Student: This site on a Paracoccaceae response regulator mixes exposed nonpolar side chains and bare backbone with acidic and basic residues. How does a minibinder cover the greasy parts while satisfying the polar ones?

The target is: MTPADPAPPADERPLVLVVEDDLILGMTLVDDLEEAGFAVAGPARSVAEAIRLLAHQRPQAALLDIDLRGETSFPVARALHAQSVPFAFVSGNPPSSLPPEFETAMLLEKPVSPLLLATALEKLMQG

The starting binder is: SLMEKVERVARENELDDEEYEFFVYGAAYEFGDDEAFDYFLSELRRSSRRVRRKIRRVFKEFLAQ

This is the structural model for those sequences.
Amino acid sequence: MTPADPAPPADERPLVLVVEDDLILGMTLVDDLEEAGFAVAGPARSVAEAIRLLAHQRPQAALLDIDLRGETSFPVARALHAQSVPFAFVSGNPPSSLPPEFETAMLLEKPVSPLLLATALEKLMQG
Amino acid sequence: SLMEKVERVARENELDDEEYEFFVYGAAYEFGDDEAFDYFLSELRRSSRRVRRKIRRVFKEFLAQ
């Protein structure tokens, strides 16, 4: 950080982008992730909101619900890949297959316990 | 009206000023006010876990009605 930049956030925990359109679940994920030692960008409920957050914050990993209201999170996944930000998909009704470009992506089935969230994120950040 | 429901739920749950702002921005965000996004995130970030849990409970009640 340089003196000319805005003051850094006080929290230096690893930043995780959360994309989830359910308000209650999104707030729950924030609490669970912060308890596990992560900072959270979001929750964003749409591709547009997620892209805007990604333009202004530099997450070290992301958790993406596949289905958002009226769209999928695949455009966010593409943006994250282009920036070399690892991510996992999260789904309550996982599809039988993902698009070929994401067929090896980590997929977590809801409900995701706080322990599983932390474990998955540690794996993602190890590369 | 939506605002009348928001005021009633806020009163019934005895929300203080900070809790009320969090709840109002969350309700606006939930019902499609895209401009509420940044305000809702700001409230979420500055609120304690205790307040977040309370507001989450209040939202569950609000959305169930």

Tutor: Every structure and outcome here comes from prediction rather than measurement. Each variant is compared with the reference, the best design so far, and only improvements carry forward.

Student: What happens to binding when the binder carries arginine 49 to methionine?

Tutor: It is predicted to stay level. The salt bridge to target Glu35 gives way to packing against Asp31 and Glu35, apparently an even trade.

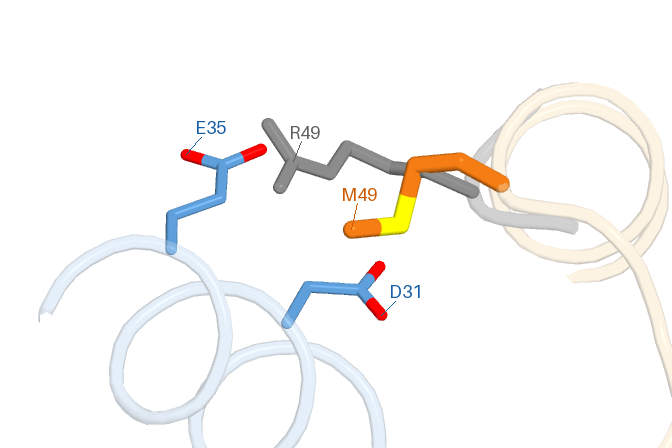
Arginine 49 to methionine, with the old side chain gray, the new one orange, and target Asp31 and Glu35 blue. Only one of the repeated predictions is pictured each time, with dashes for its possible hydrogen bonds; the text counts only contacts that most of the models share.

Student: Would arginine 56 to glutamate strengthen the grip?

Tutor: No, the predicted grip weakens. Arginine lies across target Ile24, Met27 and Thr28 and pairs with Asp31. Glutamate keeps Ile24 and hydrogen-bonds to Thr28, but loses Met27, and Asp31 may repel it.

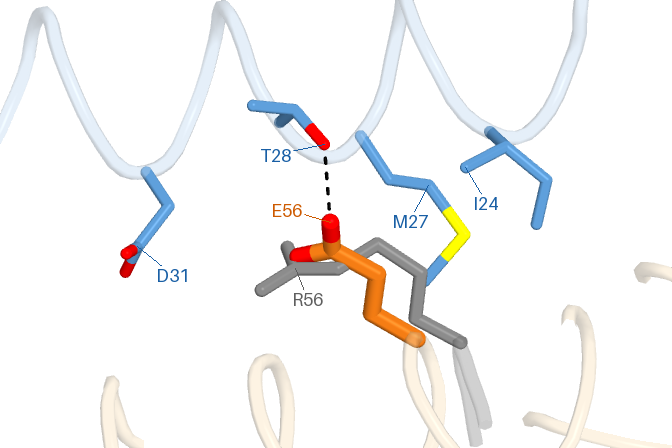
Arginine 56 to glutamate, with target Ile24, Met27, Thr28 and Asp31.

Student: Is the glutamate 30 to lysine variant worse than the reference?

Tutor: Yes, it is modelled as worse. A salt bridge to target Arg69 and a backbone hydrogen bond to target Arg45 disappear. A positive charge probably sits poorly beside those arginines.

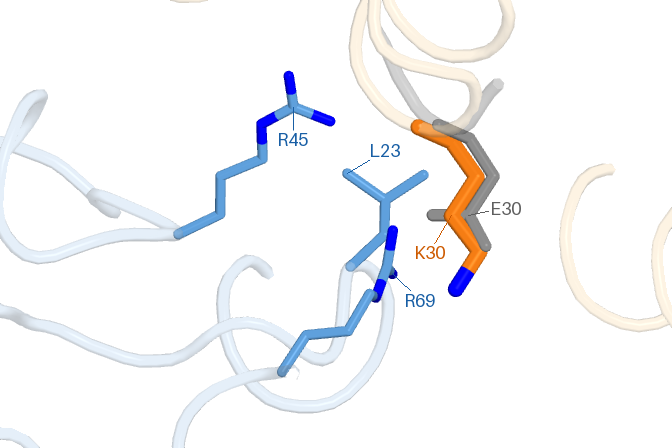
Glutamate 30 to lysine, with target Leu23, Arg45 and Arg69.

Student: What does the binder's arginine 52 to tyrosine do to affinity?

Tutor: It sharply reduces predicted affinity. Arginine bridges target Asp31 and Glu34, which neutral tyrosine cannot do. That explanation is tentative, because the variant has no reliable placement on the target.

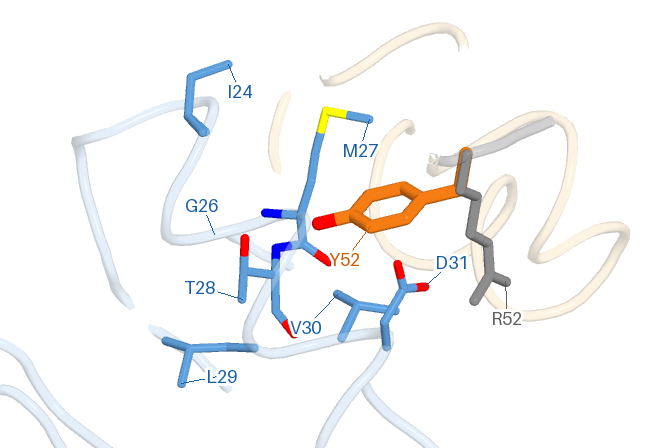
Arginine 52 to tyrosine, overlaid on the reference pose near target Met27, Val30 and Asp31.

Student: What happens with arginine 56 to alanine?

Tutor: Binding is expected to deteriorate. Alanine only grazes target Ile24 and Met27, and binder Asp34 loses its bridge to target Arg45. Binder Arg53 takes over target Asp31, so lost packing may be the main cost.

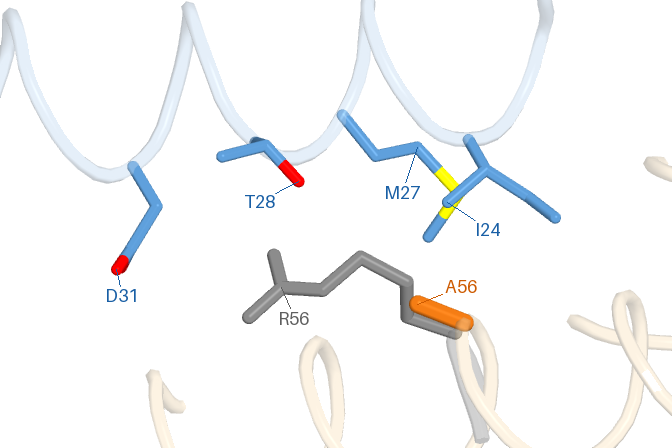
Arginine 56 to alanine, with target Ile24, Met27, Thr28 and Asp31.

Student: Would the binder's arginine 45 to histidine tighten its hold?

Tutor: Yes, predicted binding strengthens greatly, and this becomes the reference. Histidine gives up a hydrogen bond to the target's Val40 backbone, keeps the one to Gly42, and packs against Val30 as well as Val40. A compact ring plausibly suits this patch of valines and backbone. Meanwhile, target Arg45 switches partners from binder Asp34 to Glu30.

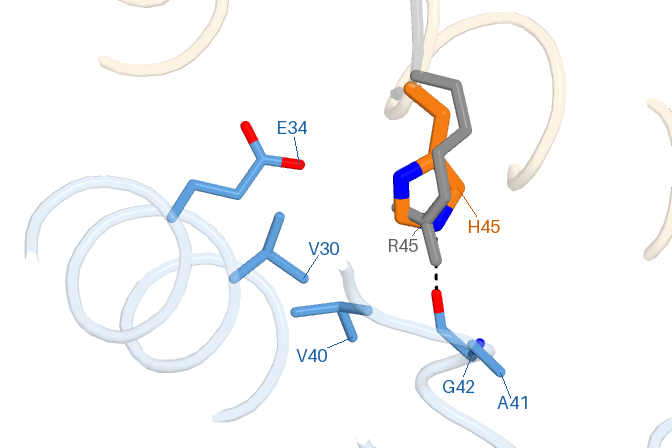
Arginine 45 to histidine, with target Val30, Val40 and Gly42.

Student: Is leucine 41 to histidine worse than this reference?

Tutor: Yes, computed binding is worse. Histidine stays against target Gly42 and adds a hydrogen bond to its backbone, but binder Phe37 loses target Ala44. The bond may not repay the disturbed packing.

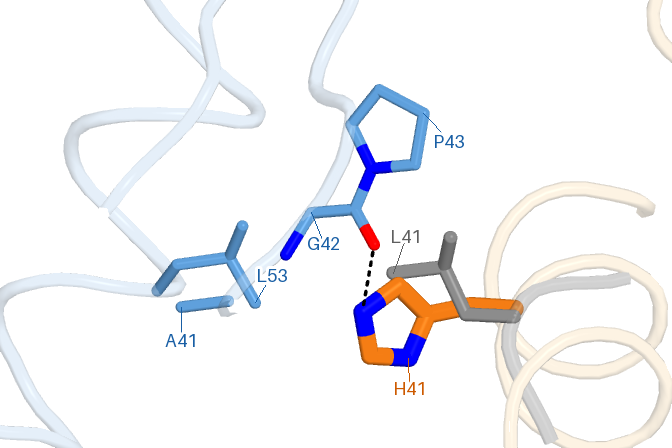
Leucine 41 to histidine, with target Gly42, Pro43 and Leu53.

Student: What does phenylalanine 59 to glutamine do to affinity?

Tutor: It lowers predicted affinity. The ring covers target Leu23 and Met27, whereas polar glutamine reaches only Leu23, probably leaving greasy surface exposed.

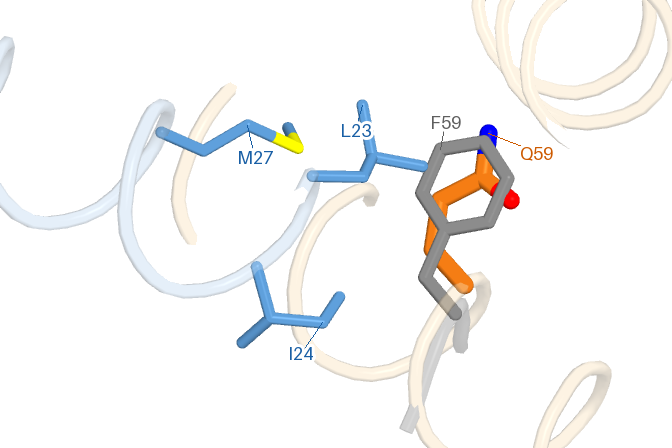
Phenylalanine 59 to glutamine, with target Leu23, Ile24 and Met27.

Student: What happens when the binder carries glutamate 43 to leucine?

Tutor: Modelled binding stays level. Neither side chain makes lasting contact with the target, which probably explains the indifference.

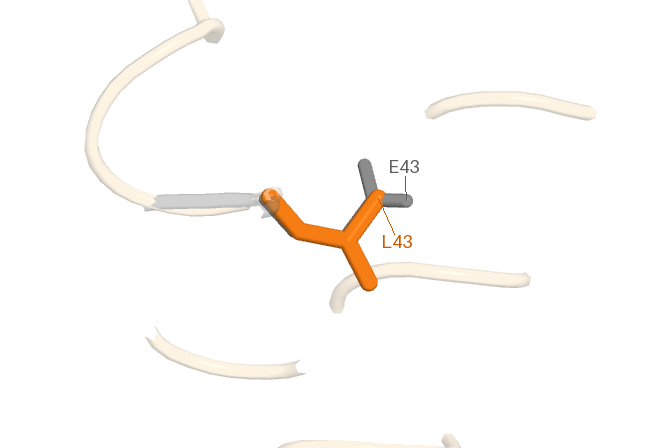
Glutamate 43 to leucine, with no target residue close enough to draw.

Student: Would phenylalanine 40 to alanine strengthen the grip?

Tutor: No, the predicted grip is far weaker. Phenylalanine belongs to the nonpolar cluster around target Leu23 and Met27, and alanine touches only Leu23. Binder Tyr29 also loses target Glu49, and binder Glu30 loses target Arg45, suggesting that the ring supports neighbouring contacts.

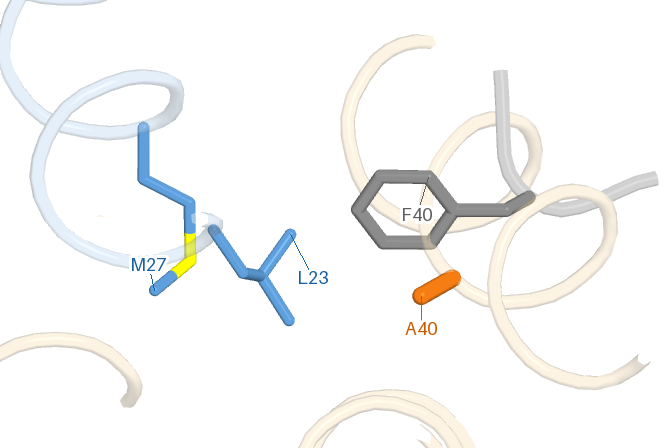
Phenylalanine 40 to alanine, with target Leu23 and Met27.

Student: Is the glycine 26 to leucine variant worse than the reference?

Tutor: No, it is predicted to bind better, and Leu26 joins His45 in the new reference. Glycine scarcely reaches target Leu23, while leucine rests against both Leu23 and Met27, apparently filling a gap. Nearby packing shifts too, with binder Phe40 gaining target Pro43 and binder Leu44 losing it.

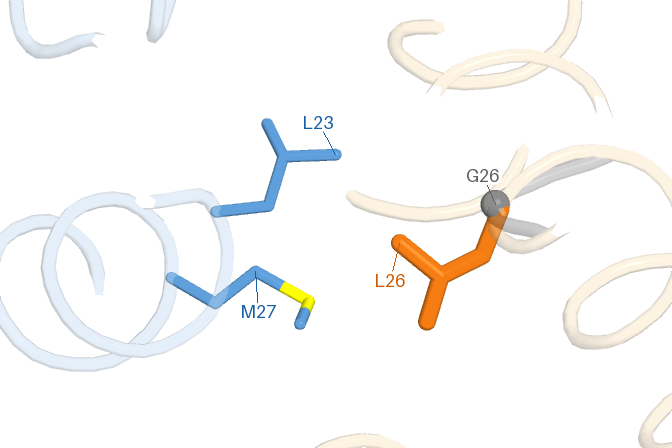
Glycine 26 to leucine, with target Leu23 and Met27.

Student: What does aspartate 38 to glutamate do to affinity?

Tutor: It leaves computed affinity about the same. Either acid pairs with target Arg52, so the extra length seems immaterial.

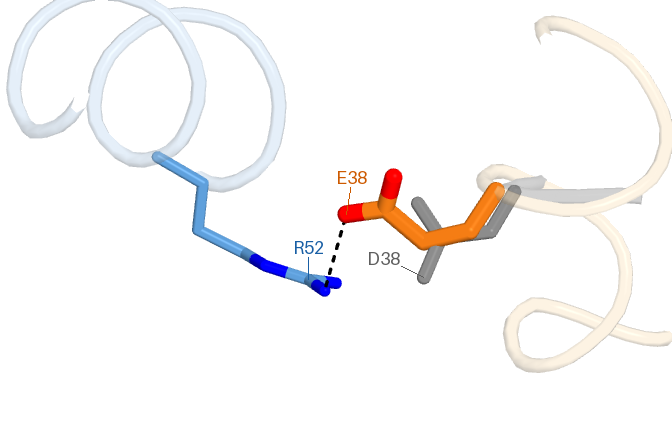
Aspartate 38 to glutamate, with target Arg52.

Student: What happens with tyrosine 29 to tryptophan?

Tutor: Predicted binding deteriorates badly. Tryptophan keeps tyrosine's contacts with target Leu23, Arg45 and Glu49. However, binder Glu30, Phe40 and His45 lose target Arg45, Leu23 and Val30, respectively, so the larger ring may unsettle the wider interface.

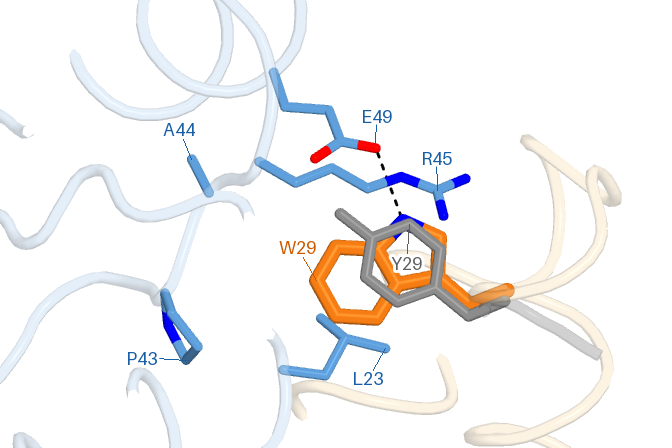
Tyrosine 29 to tryptophan, with target Leu23, Arg45 and Glu49.

Student: Would leucine 41 to phenylalanine strengthen binding?

Tutor: No, modelled binding is much weaker. The ring keeps target Gly42 but trades Pro43 for Leu53, while binder Phe37 and His45 lose target Ala44 and Val30. As with histidine, a ring seems to fit here less well than leucine.

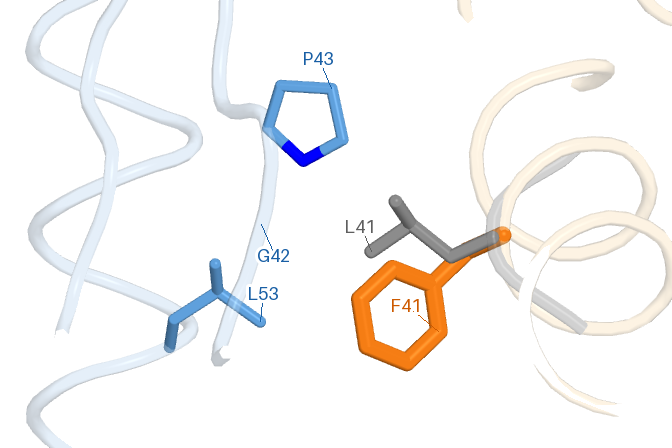
Leucine 41 to phenylalanine, with target Gly42, Pro43 and Leu53.

Student: Is tyrosine 29 to methionine worse than the reference?

Tutor: Yes, it is predicted to be worse. Methionine retains target Leu23 and Arg45 but loses the packing and hydrogen bond with Glu49, suggesting that tyrosine's hydroxyl-bearing ring contributes.

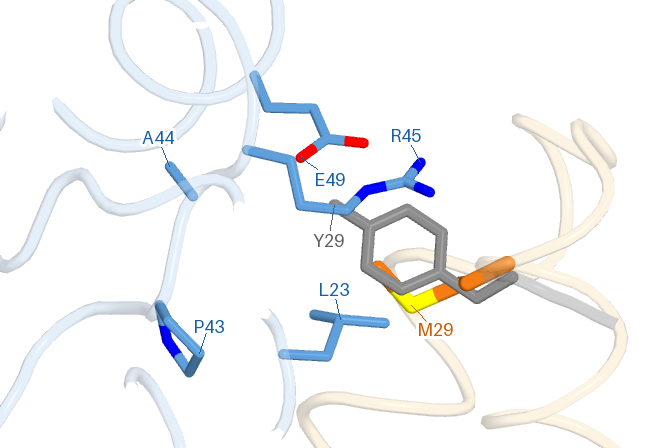
Tyrosine 29 to methionine, with target Leu23, Arg45 and Glu49.

Student: What does leucine 63 to phenylalanine do to affinity?

Tutor: It reduces expected affinity. Leucine merely brushes target Ile24, and phenylalanine finds no consistent partner. These contacts don't explain the decline.

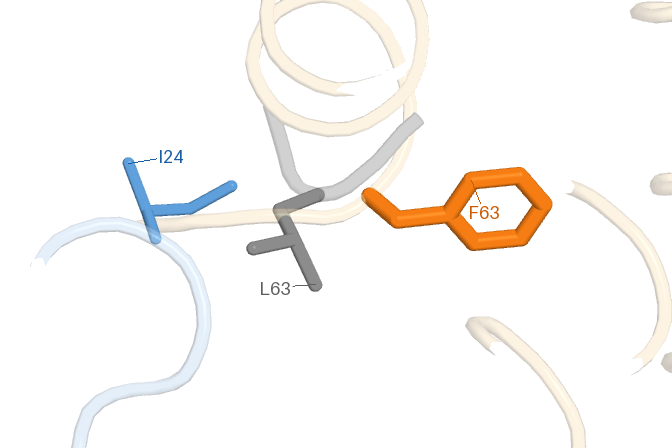
Leucine 63 to phenylalanine, with target Ile24.

Student: What happens when the mutation is tyrosine 29 to histidine?

Tutor: Predicted binding falls steeply. Histidine may be too short and polar to span target Leu23, Arg45 and Glu49 as tyrosine does, but the complex is too uncertain to assign its contacts.

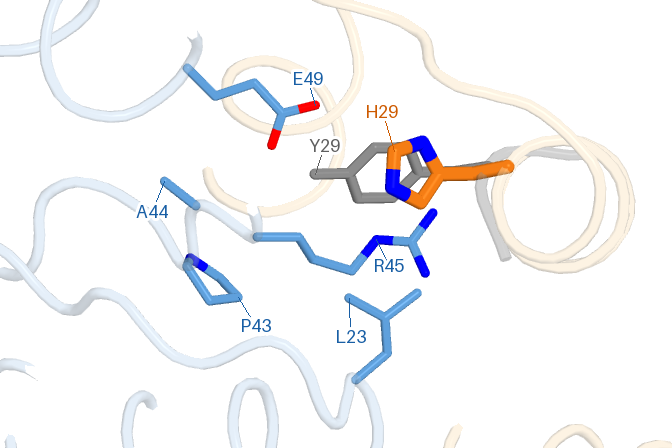
Tyrosine 29 to histidine, overlaid on the reference pose near target Leu23, Arg45 and Glu49.

Student: Would glutamate 30 to phenylalanine strengthen the grip?

Tutor: No, modelled binding stays roughly where it is. Packing against target Leu23 replaces the salt bridge to target Arg45. The acid thus seems replaceable, which fits lysine's problem being its positive charge.

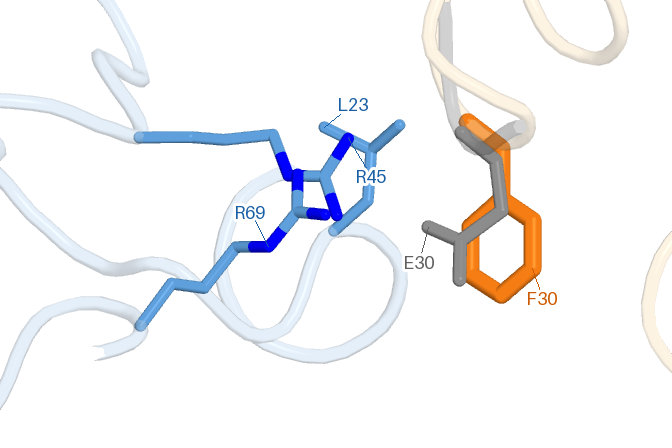
Glutamate 30 to phenylalanine, with target Leu23, Arg45 and Arg69.

Student: Is the arginine 56 to leucine variant worse than the reference?

Tutor: No, it is predicted to be equivalent. Leucine lies against target Ile24 and Met27, giving up Thr28 and Asp31, while binder Arg53 pairs with target Asp31 and Glu35. Alanine also gets help from Arg53 yet fares poorly, so reaching Met27 seems more important here than charge.

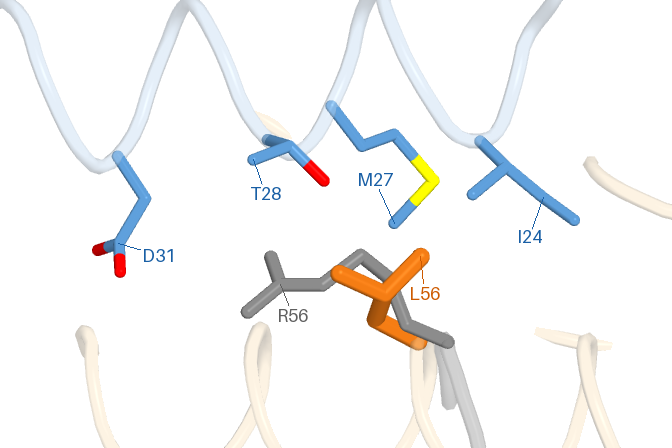
Arginine 56 to leucine, with target Ile24, Met27, Thr28 and Asp31.

Student: Which design is best overall?

Tutor: The one combining arginine 45 to histidine with glycine 26 to leucine. It is predicted to bind far better than the start, with a confidently modelled interface.

Its sequence is: SLMEKVERVARENELDDEEYEFFVYLAAYEFGDDEAFDYFLSELHRSSRRVRRKIRRVFKEFLAQ

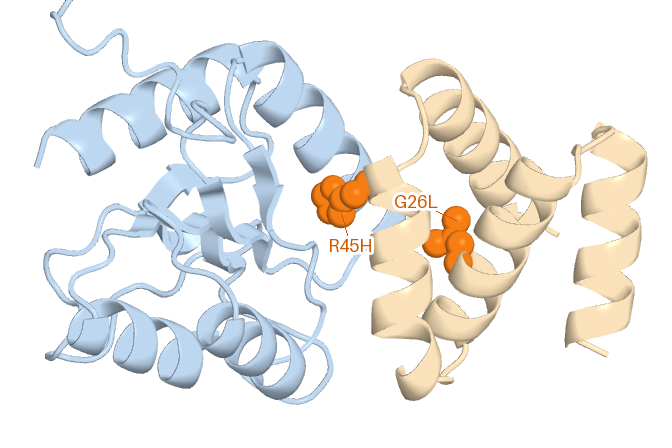
The final complex, with the target pale blue, the binder pale orange, and binder Leu26 and His45 as orange spheres.

Student: What does this target want from a binder?

Tutor: The predictions favor nonpolar cover over target Leu23, Ile24 and Met27, supplied by binder Leu26, Phe40, Phe59 and either arginine or leucine at 56. Around target Val30, Val40 and Gly42, they favor binder His45, which combines packing with a hydrogen bond to the backbone, alongside Leu41. Binder Tyr29 suits the span from target Leu23 to Glu49 better than any replacement tried.

Among the charges, they favor keeping binder Arg52 against target Asp31 and Glu34, and accept either acid at binder position 38. The salt bridges from binder positions 30 and 49 can be traded for packing. On the binder, they argue against lysine at 30, glutamate at 56, alanine at 40 or 56, glutamine at 59, rings at 41 and phenylalanine at 63.